# Fitting a minibinder to a Sulfuracidifex metallicus dehydrogenase

The site on this protein posed a mixed chemical problem. Its helices offered hydrophobic side chains scattered among charged ones, while a short strand exposed backbone groups that could accept a partner. A binder had to cover the nonpolar surface without stranding charges or hydrogen-bonding groups away from water.

The target was a dehydrogenase from Sulfuracidifex metallicus, or possibly one domain of it: MRKMMSLIDRSLLYEFYSDLFIYKWDEEEYSSFVQRVKDVDSTYTNLRPLTSKILNASRKDLLVEYSSLFLTGTGSRPLTPVESKRIFSIMGEKIALSKYKDLLSFYDSWGLKPKSVGNFFQPEADHISSILAFMAFLISKENETTAEGRKPLRSMSDQKLFFFNHVLSWIPSWANDVIKDKRSNLFGVACSSLNQWIEQEKIRLGL

The starting design was a 68-residue minibinder: EIDFRPADERPDGVPGATEEQRAERRAAYARLASAPPLSRILDLFLFTGDLSSTSPADRAEDERLERA

Backbone model:
Amino acid sequence: MRKMMSLIDRSLLYEFYSDLFIYKWDEEEYSSFVQRVKDVDSTYTNLRPLTSKILNASRKDLLVEYSSLFLTGTGSRPLTPVESKRIFSIMGEKIALSKYKDLLSFYDSWGLKPKSVGNFFQPEADHISSILAFMAFLISKENETTAEGRKPLRSMSDQKLFFFNHVLSWIPSWANDVIKDKRSNLFGVACSSLNQWIEQEKIRLGL
Amino acid sequence: EIDFRPADERPDGVPGATEEQRAERRAAYARLASAPPLSRILDLFLFTGDLSSTSPADRAEDERLERA
């Protein structure tokens, strides 16, 4: 029988996967990322097929692979990690807009507004990094409410609804495309572990 | 299938680990746990209200859901 993961561990792992898919153009941001990966490598030793690969790669290698997969594309279209772009390509503009508005309503109900407007280096509101960071935020709210001796029904309900509508809706399919892509090396390993994380979270959330 | 639990929480642990290695692992976990719930949120979002889980609105919604 699998022991349940703590809320702290869940939040840490969502933050880790969120951070993986941010472009590290700034050397200070890259250095902070590497330190976090070292701490994840020490703590979550079953993630070492991924964390060791990150730690053995240069910053240049990470940025070249990231760009070829997610930004510019090399030889093929980029696999842009943005919900609305995936939904648009599969189901059309009307459904993509509806999903985007639903996403923003979740953020607004928790007092959050995305910084993405007008800043090229900010991930979109529906970028995988923003979506996974919001899951970490909801889990932190469950943890805070529980520590105060109250039942965290809102944060638990929103975790399930947000995960179903904005994680499961597109991320496993997108991650499979990354895994199969010939441009992918480190990010294929990252997406393989991400899909296992998502499947365990799906089960944990009763889906 | 990956067991995502921290090494110290798994039955198989890290066989043969010294006390120094266990202390280093505890320190690594402590660094991770010290700030992570908000670090990426602070990079990606602006806040328009009280982030505390103790806000009156959050308490009222939790109570409404409990009665439903």
């Amino acid at each position: 029988m699998r022991k349940m993961m703590s809320l702290i561990d869940r939040s840490l792992l969502y933050e880790f996967y969120s951070d993986l898919f941010i472009y590290k153009w700034d050397e200070e941001e890259y250095s902070s990322f590497v330190q976090r990966v070292k701490d994840v490598d020490s703590t979550y030793t079953n993630l070492r097929p991924l964390t060791s690969k990150i730690l053995n790669a240069s910053r240049k290698d990470l940025l070249v692979e990231y760009s070829s997969l997610f930004l510019t594309g090399t030889g093929s279209r980029p696999l842009t990690p943005v919900e609305s772009k995936r939904i648009f390509s599969i189901m059309g503009e009307k459904i993509a807009l509806s999903k985007y508005k639903d996403l923003l309503s979740f953020y607004d109900s928790w007092g959050l507004k995305p910084k993405s407007v007008g800043n090229f280096f900010q991930p979109e509101a529906d970028h995988i990094s923003s979506i996974l960071a919001f899951m970490a935020f909801l889990i932190s709210k469950e943890n805070e409410t529980t520590a105060e001796g109250r039942k965290p029904l809102r944060s638990m309900s929103d975790q399930k609804l947000f995960f179903f509508n904005h994680v499961l809706s597109w991320i496993p399919s997108w991650a499979n495309d990354v895994i199969k892509d010939k441009r992918s090396n480190l990010f294929g390993v990252a997406c393989s572990s991400l899909n296992q994380w998502i499947e365990q979270e799906k089960i944990r959330l009763g889906l | 299938e990956i067991d995502f639990r921290p090494a110290d929480e798994r039955p198989d642990g890290v066989p043969g680990a010294t006390e120094e290695q266990r202390a280093e692992r505890r320190a690594a976990y402590a660094r991770l746990a010290s700030a992570p719930p908000l670090s990426r949120i602070l990079d990606l979002f602006l806040f328009t209200g009280d982030l505390s889980s103790t806000s009156p609105a959050d308490r009222a919604e939790d109570e409404r859901l409990e009665r439903a």

All structures and outcomes here were computed, and none was checked by experiment.

In the starting model, the binder's N-terminal loop placed Ile2 and Phe4 against a patch around target Leu47 and Gln196. Its first helix lay over target Leu12 and Asp39, its strand paired with the target backbone around Lys113 and Lys115, and its last helix reached target Arg154. Every substitution below was made in the binder, and each variant was built on and compared with the best design so far.

## D43F + A57F

The calculation favored D43F + A57F. Asp43, in the binder's strand, had only grazed target Lys115 and Gln122, whereas Phe43 rested against target Ile22 and hydrogen-bonded through its backbone to Gln122. In the last helix, Phe57 reached target Arg154, where alanine had made no lasting contact. The rings plausibly helped by burying more surface, though their contributions could not be separated. Both were carried forward.

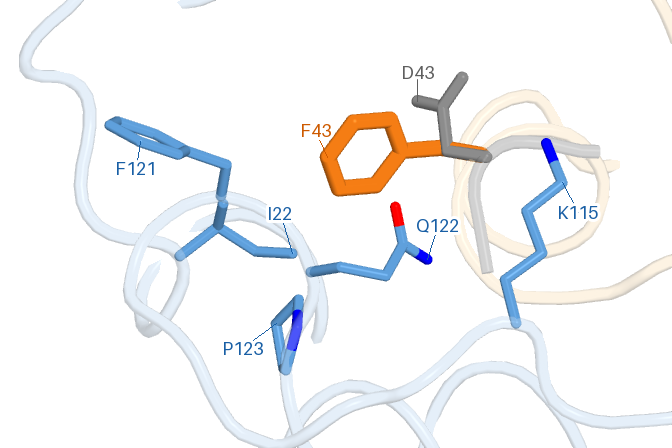
D43F near target Ile22, Lys115 and Gln122, with the old side chain gray, the new one orange and target residues blue. These views use one predicted model apiece and draw its polar contacts as dashes; the description keeps to bonds found in a majority of the models.

## L44E + T54V

L44E + T54V was predicted to improve binding. Binder Leu44 had paired backbone to backbone with target Lys115 and touched Pro123. Glu44 paired with target Lys113 instead and lay along Lys115, suggesting that the strand had slipped by two residues. Binder Leu38 now met target Ile22, while Phe57 left Arg154. Val54, in a loop, gave up the threonine's faint contacts with target Glu148 and Arg150.

An acid suits a place between lysines, but no salt bridge appeared, and the new strand register may have mattered more than the charge. This pair was kept too.

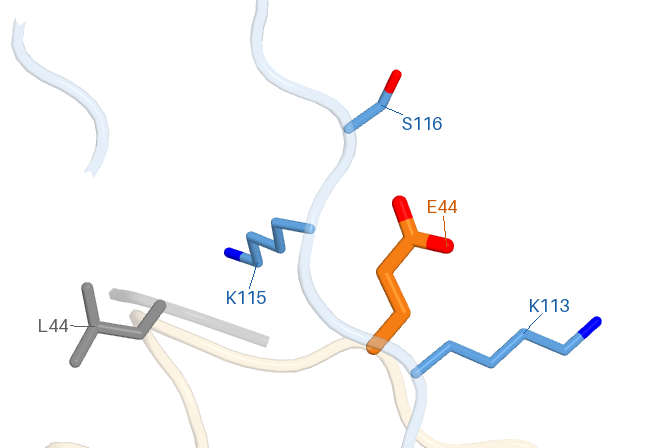
L44E beside target Lys113, Lys115 and Ser116, with the old binder laid onto the new pose.

## L51N + L65F

Predicted binding was essentially unchanged by L51N + L65F. Loop residue Leu51 had stayed clear of the target, and asparagine only brushed target Trp110 and Lys141. In the last helix, Phe65 lost the leucine's contacts with target Leu153 and Arg154, which suggested that those contacts were worth little. Neither substitution was retained.

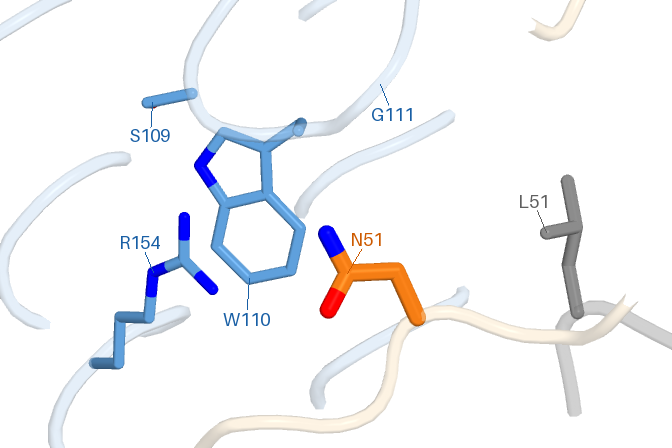
L51N near target Trp110, Gly111 and Arg154, with the old binder laid onto the new pose.

## I2S

The calculation disfavored I2S, and isoleucine stayed. Binder Ile2 had nestled against target Leu47 and Gln196, with a backbone hydrogen bond to the latter. Serine lost all of this and merely skimmed target Gln200. New contacts between binder Glu1 and target Asn46 did not compensate. A small polar side chain probably could neither cover the leucine nor hold this end of the loop in place.

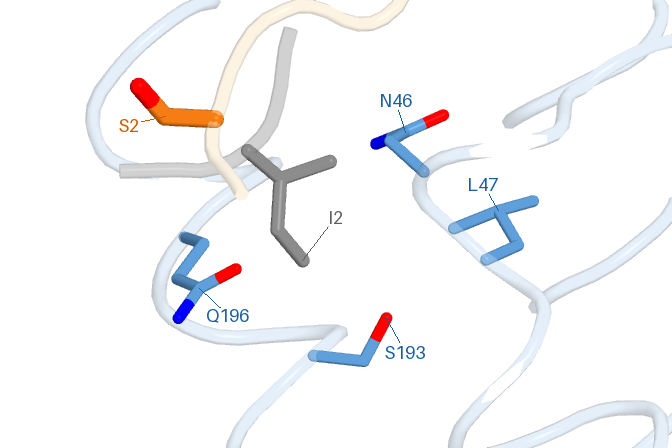
I2S beside target Asn46, Leu47, Ser193 and Gln196.

## I41V + E66A

I41V + E66A made no appreciable difference to the prediction and was set aside. Position 41, in the binder's second helix, hydrogen-bonded to target Lys115 through its backbone, which valine did as well as isoleucine. Ala66 dropped the glutamate's contact with target Leu153, another sign that the end of the last helix contributed little.

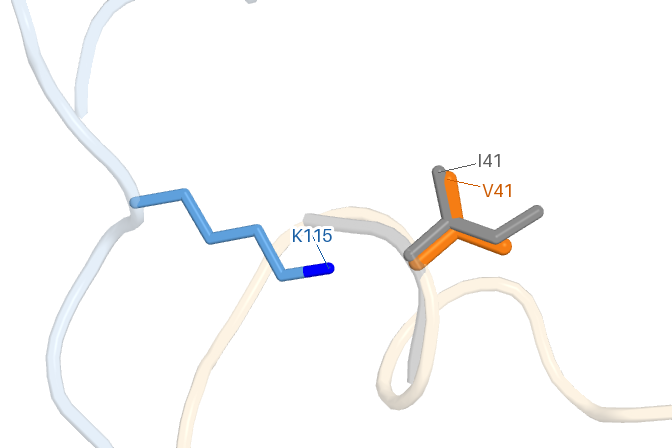
I41V beside target Lys115.

## P11E

The calculation was indifferent to P11E. Neither proline nor glutamate at this binder loop position engaged the target. Elsewhere, binder Arg59 gained a contact with target Arg150 and Phe43 lost one with target Ser130, to no net effect. Proline remained.

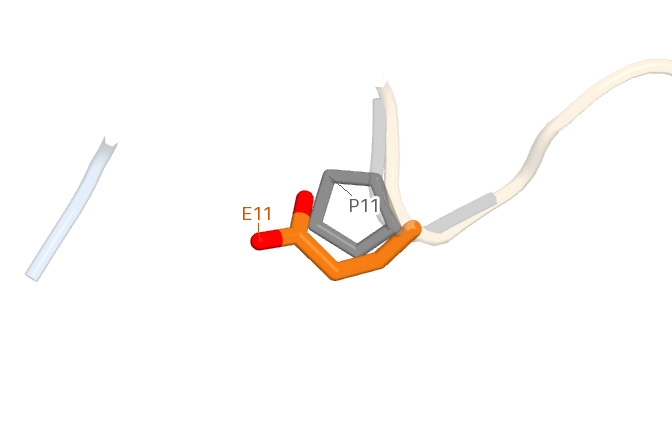
P11E, with no target residue close enough to be drawn.

## P15A

P15A was predicted to improve binding and was carried forward. This loop position made no persistent contact with the target as either residue. The differences lay elsewhere: binder Arg10 gained a hydrogen bond to target Asn46, Tyr29 reached target Ile8, and Arg5 moved away from the similarly charged target Arg2, although Arg25 lost touch with target Ser42. Removing the proline's backbone constraint may have let the loop settle differently, but the contacts did not establish that mechanism.

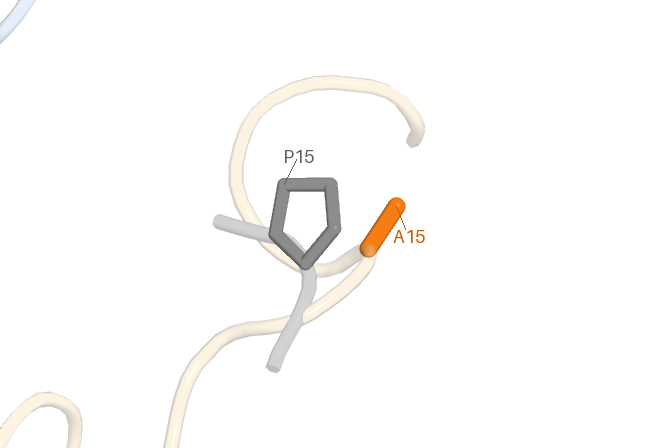
P15A, with no target residue near enough to be shown.

## R5L + A28L

R5L + A28L was strongly disfavored and was discarded. Leu5, in the N-terminal loop, made firmer contact with target Met5 than arginine had. In the first helix, however, Ala28 had sat against target Asp39, and leucine only grazed Ser42 and Thr43. The binder shifted, separating its Tyr29 from target Thr43 and its Leu32 from target Arg36. Crowding at position 28 was a reasonable suspect, though the lost arginine could also have contributed.

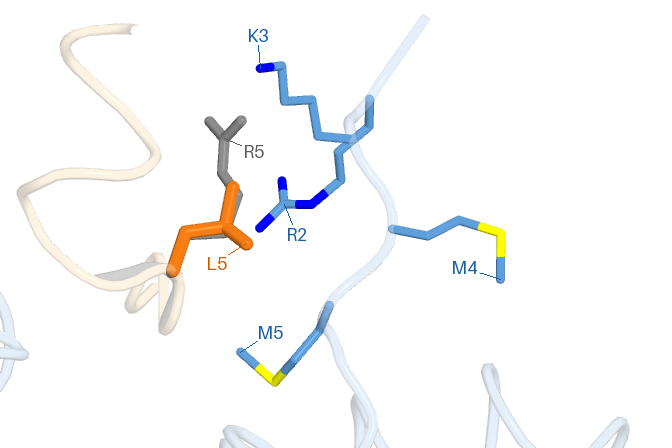
R5L beside target Arg2, Lys3, Met4 and Met5.

## R25Y

R25Y was predicted to impair binding, so arginine was kept. Arg25, in the binder's first helix, had lightly touched target Ser42 and Thr43. Tyrosine leaned more firmly on Thr43, but binder Tyr29, a turn away, lost target Ile8, and distant Glu66 lost target Leu153. The rigid ring may have gained its contact by disturbing how the helix sat.

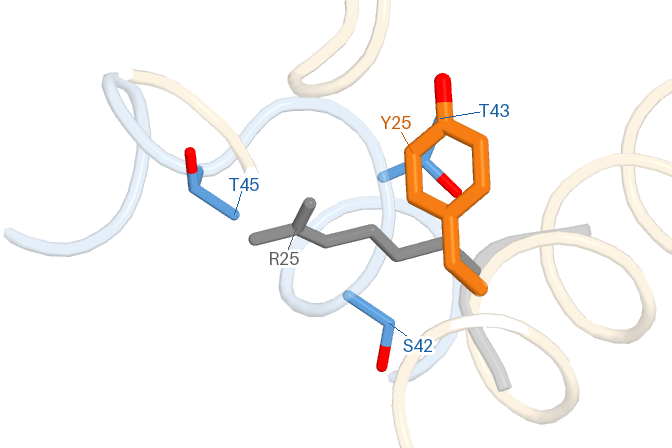
R25Y beside target Ser42, Thr43 and Thr45.

## L42F

With L42F, predicted binding stayed about level. Leu42, at the end of the binder's second helix, paired with the backbone of target Lys115 and touched Pro123. Phenylalanine kept both interactions and spread onto target Ile22, Ser129, Ser130 and Ala133. Meanwhile, binder Phe43 lost target Ser130 and Ile2 lost target Ser193, so the gains may have been offset. The substitution was not adopted.

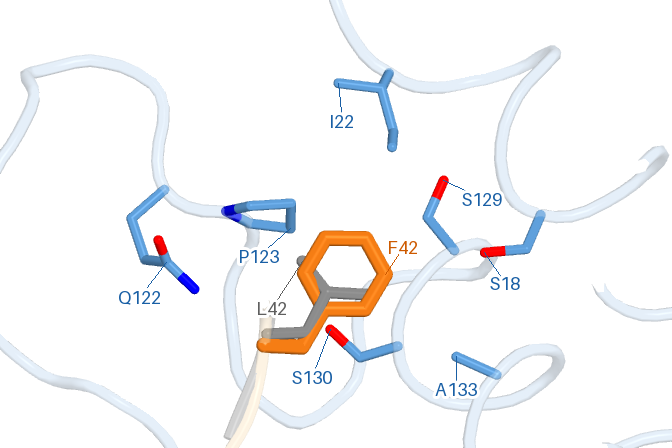
L42F among target Ile22, Pro123, Ser129, Ser130 and Ala133.

## E9D + R10Y

The calculation strongly disfavored E9D + R10Y, and both were dropped. Locally, little changed in this binder loop: Asp9 remained near the like-charged target Asp9, and Tyr10 hydrogen-bonded to target Thr45 and Asn46 as arginine had. Farther off, binder Leu32, Ile41 and Phe45 lost their contacts with target Arg36, Lys115 and Phe137, respectively. Removing a positive charge beside the opposed acids may have hurt, but the local contacts did not explain so large a penalty.

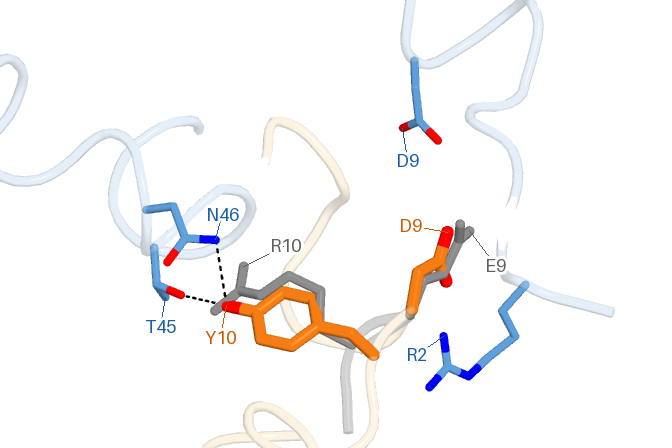
E9D + R10Y near target Arg2, Asp9, Thr45 and Asn46.

## E44D

E44D was neutral in the calculation, and glutamate stayed. Aspartate preserved the binder strand's backbone pairing with target Lys113 and its contact with Lys115. The length of the acidic side chain apparently mattered little.

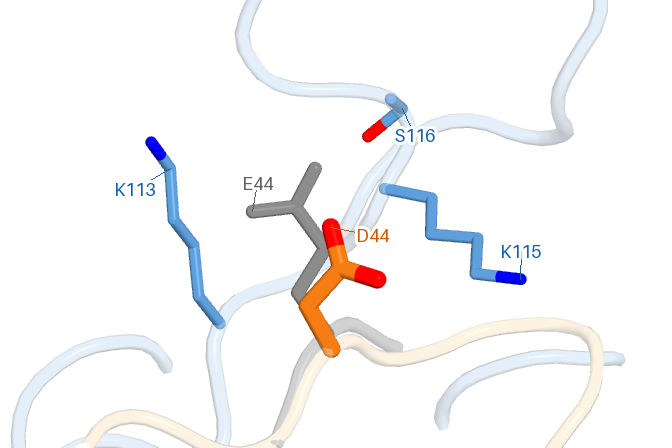
E44D beside target Lys113, Lys115 and Ser116.

## R31K + I41W

R31K + I41W was predicted to impair binding severely and was rejected. Lys31, in the first helix, kept the arginine's salt bridge to target Asp39. Trp41 met target Ile22 but gave up the backbone hydrogen bond to Lys115. The whole binder moved, pulling its Ile2 off target Leu47 and its Tyr29 off target Ile8 and Asp9. Since the salt bridge survived and valine had been tolerated at 41, the indole's bulk was the likelier cause, though it was not tested alone.

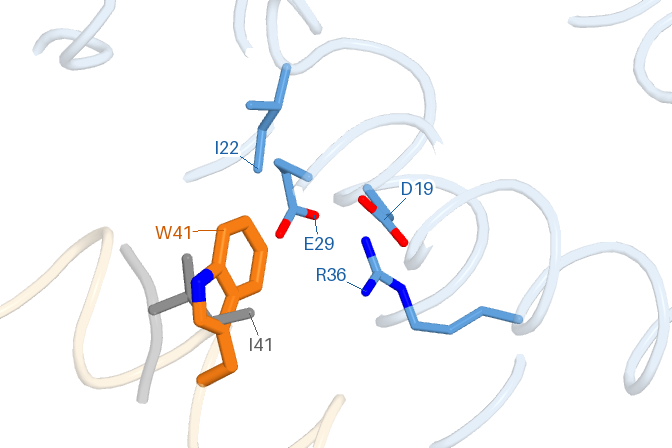
I41W near target Asp19, Ile22, Glu29 and Arg36, with the old binder laid onto the new pose.

## F4Y + A28G

F4Y + A28G was disfavored and was not kept. Binder Phe4 had filled a pocket lined by target Met5, Leu13, Tyr17, Leu47, Gln196 and Trp197. Tyrosine stayed there and hydrogen-bonded to the backbone of target Ser193 and Trp197, but lost Tyr17. Gly28 weakened the contact with target Asp39, and neighboring binder Tyr29 came away from target Ile8 and Asp9. Either the cost of burying a hydroxyl or a loosening of the helix by glycine could have been responsible.

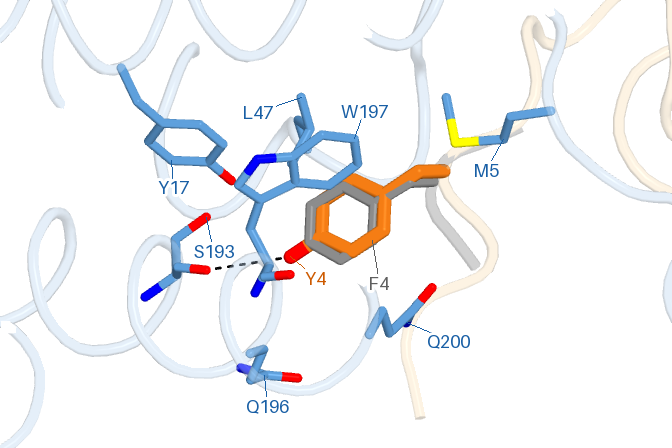
F4Y among target Met5, Tyr17, Leu47, Ser193, Gln196 and Trp197.

## F43A + E44K

F43A + E44K was predicted to impair binding, and the existing strand was retained. By this stage binder Phe43 lay against target Tyr107, Leu112, Lys113, Pro114 and Ser130, and alanine reached none of them. Lys44 lost the backbone pairing with target Lys113, bonding instead to Lys115 as the binder repositioned. An emptied hydrophobic pocket and a positive charge among lysines were both plausible liabilities.

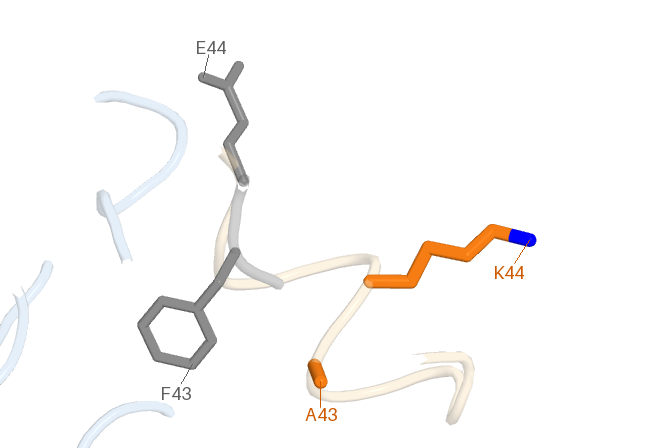
F43A + E44K, with the old binder laid onto the new pose and no target residue close enough to be drawn.

## L46D + F47S

L46D + F47S left the prediction much as it was and was not taken up. In the loop after the binder's strand, Asp46 kept the backbone pairing with target Gly111 but lost the leucine's packing against Gly111 and Lys113. Ser47 no longer touched Gly111. The backbone thus seemed to count for more here than either hydrophobic side chain.

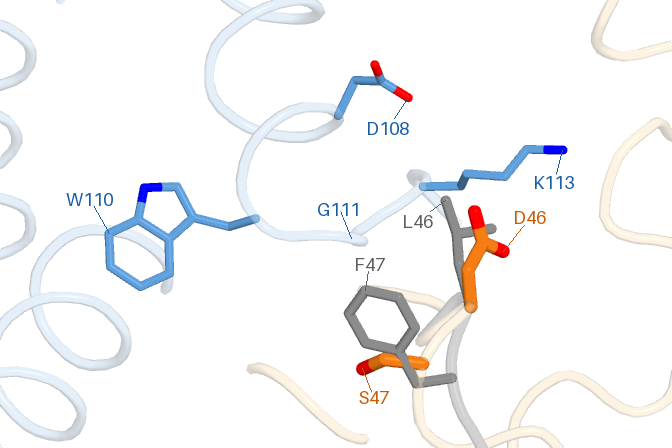
L46D + F47S near target Asp108, Trp110, Gly111 and Lys113.

## A7L + A28Y

A7L + A28Y was heavily disfavored and was abandoned. Binder Ala7 had paired with the backbone of target Thr43 and touched Thr45, while Ala28 sat against target Asp39. The variant could not be placed reliably on the target, so its contacts could not be interpreted. Larger side chains may simply not have fitted at one or both of these close approaches.

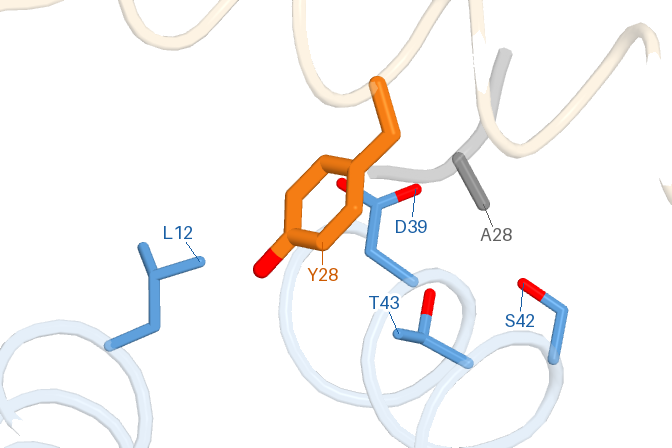
A28Y near target Leu12, Asp39, Ser42 and Thr43.

## The resulting design

The best design overall combined P15A + D43F + L44E + T54V + A57F. It was predicted to bind far better than the starting design, with a confidently modelled interface.

Its sequence was: EIDFRPADERPDGVAGATEEQRAERRAAYARLASAPPLSRILFEFLFTGDLSSVSPFDRAEDERLERA

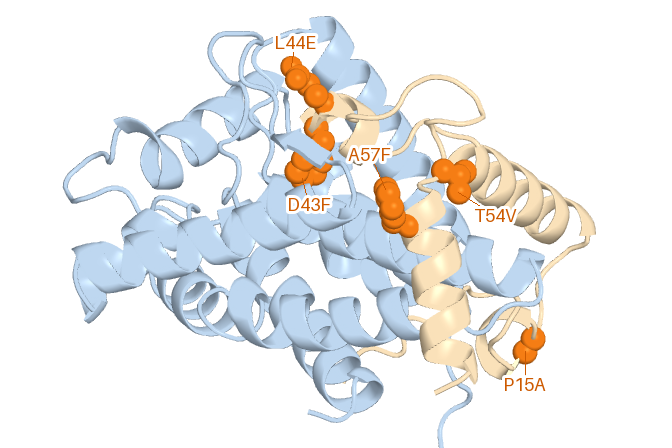
The final complex, with the target pale blue, the binder pale orange and side chains that differ from the start as orange spheres.

## What the predictions favored at this site

At the binder's N-terminus, the predictions favored hydrophobic Ile2 over serine against target Leu47, with Phe4 in the pocket by target Leu13 and Trp197. Along the first helix, the best model placed Tyr29 and Leu32 over target Leu12 and a positive charge at 31 against target Asp39. Alanine was the safest choice at 7 and 28. Variants carrying leucine, glycine or tyrosine at 28 all fared worse, though each had a second substitution.

At the target strand, the predictions favored backbone pairing from binder positions 42, 44 and 46, an aromatic ring at 43 against target Tyr107 and Leu112, and either acid at 44 beside the lysines. Away from the interface, alanine was preferred to proline at 15. Positions 11, 46, 47, 51, 65 and 66 tolerated the side chains tried.

The changes to avoid were tyrosine at 25 and, on the evidence of paired substitutions, tryptophan at 41, E9D + R10Y, and trading the strand's ring and acid for alanine and lysine. Added contacts did not ensure better predicted binding, particularly when they came with losses elsewhere on the interface.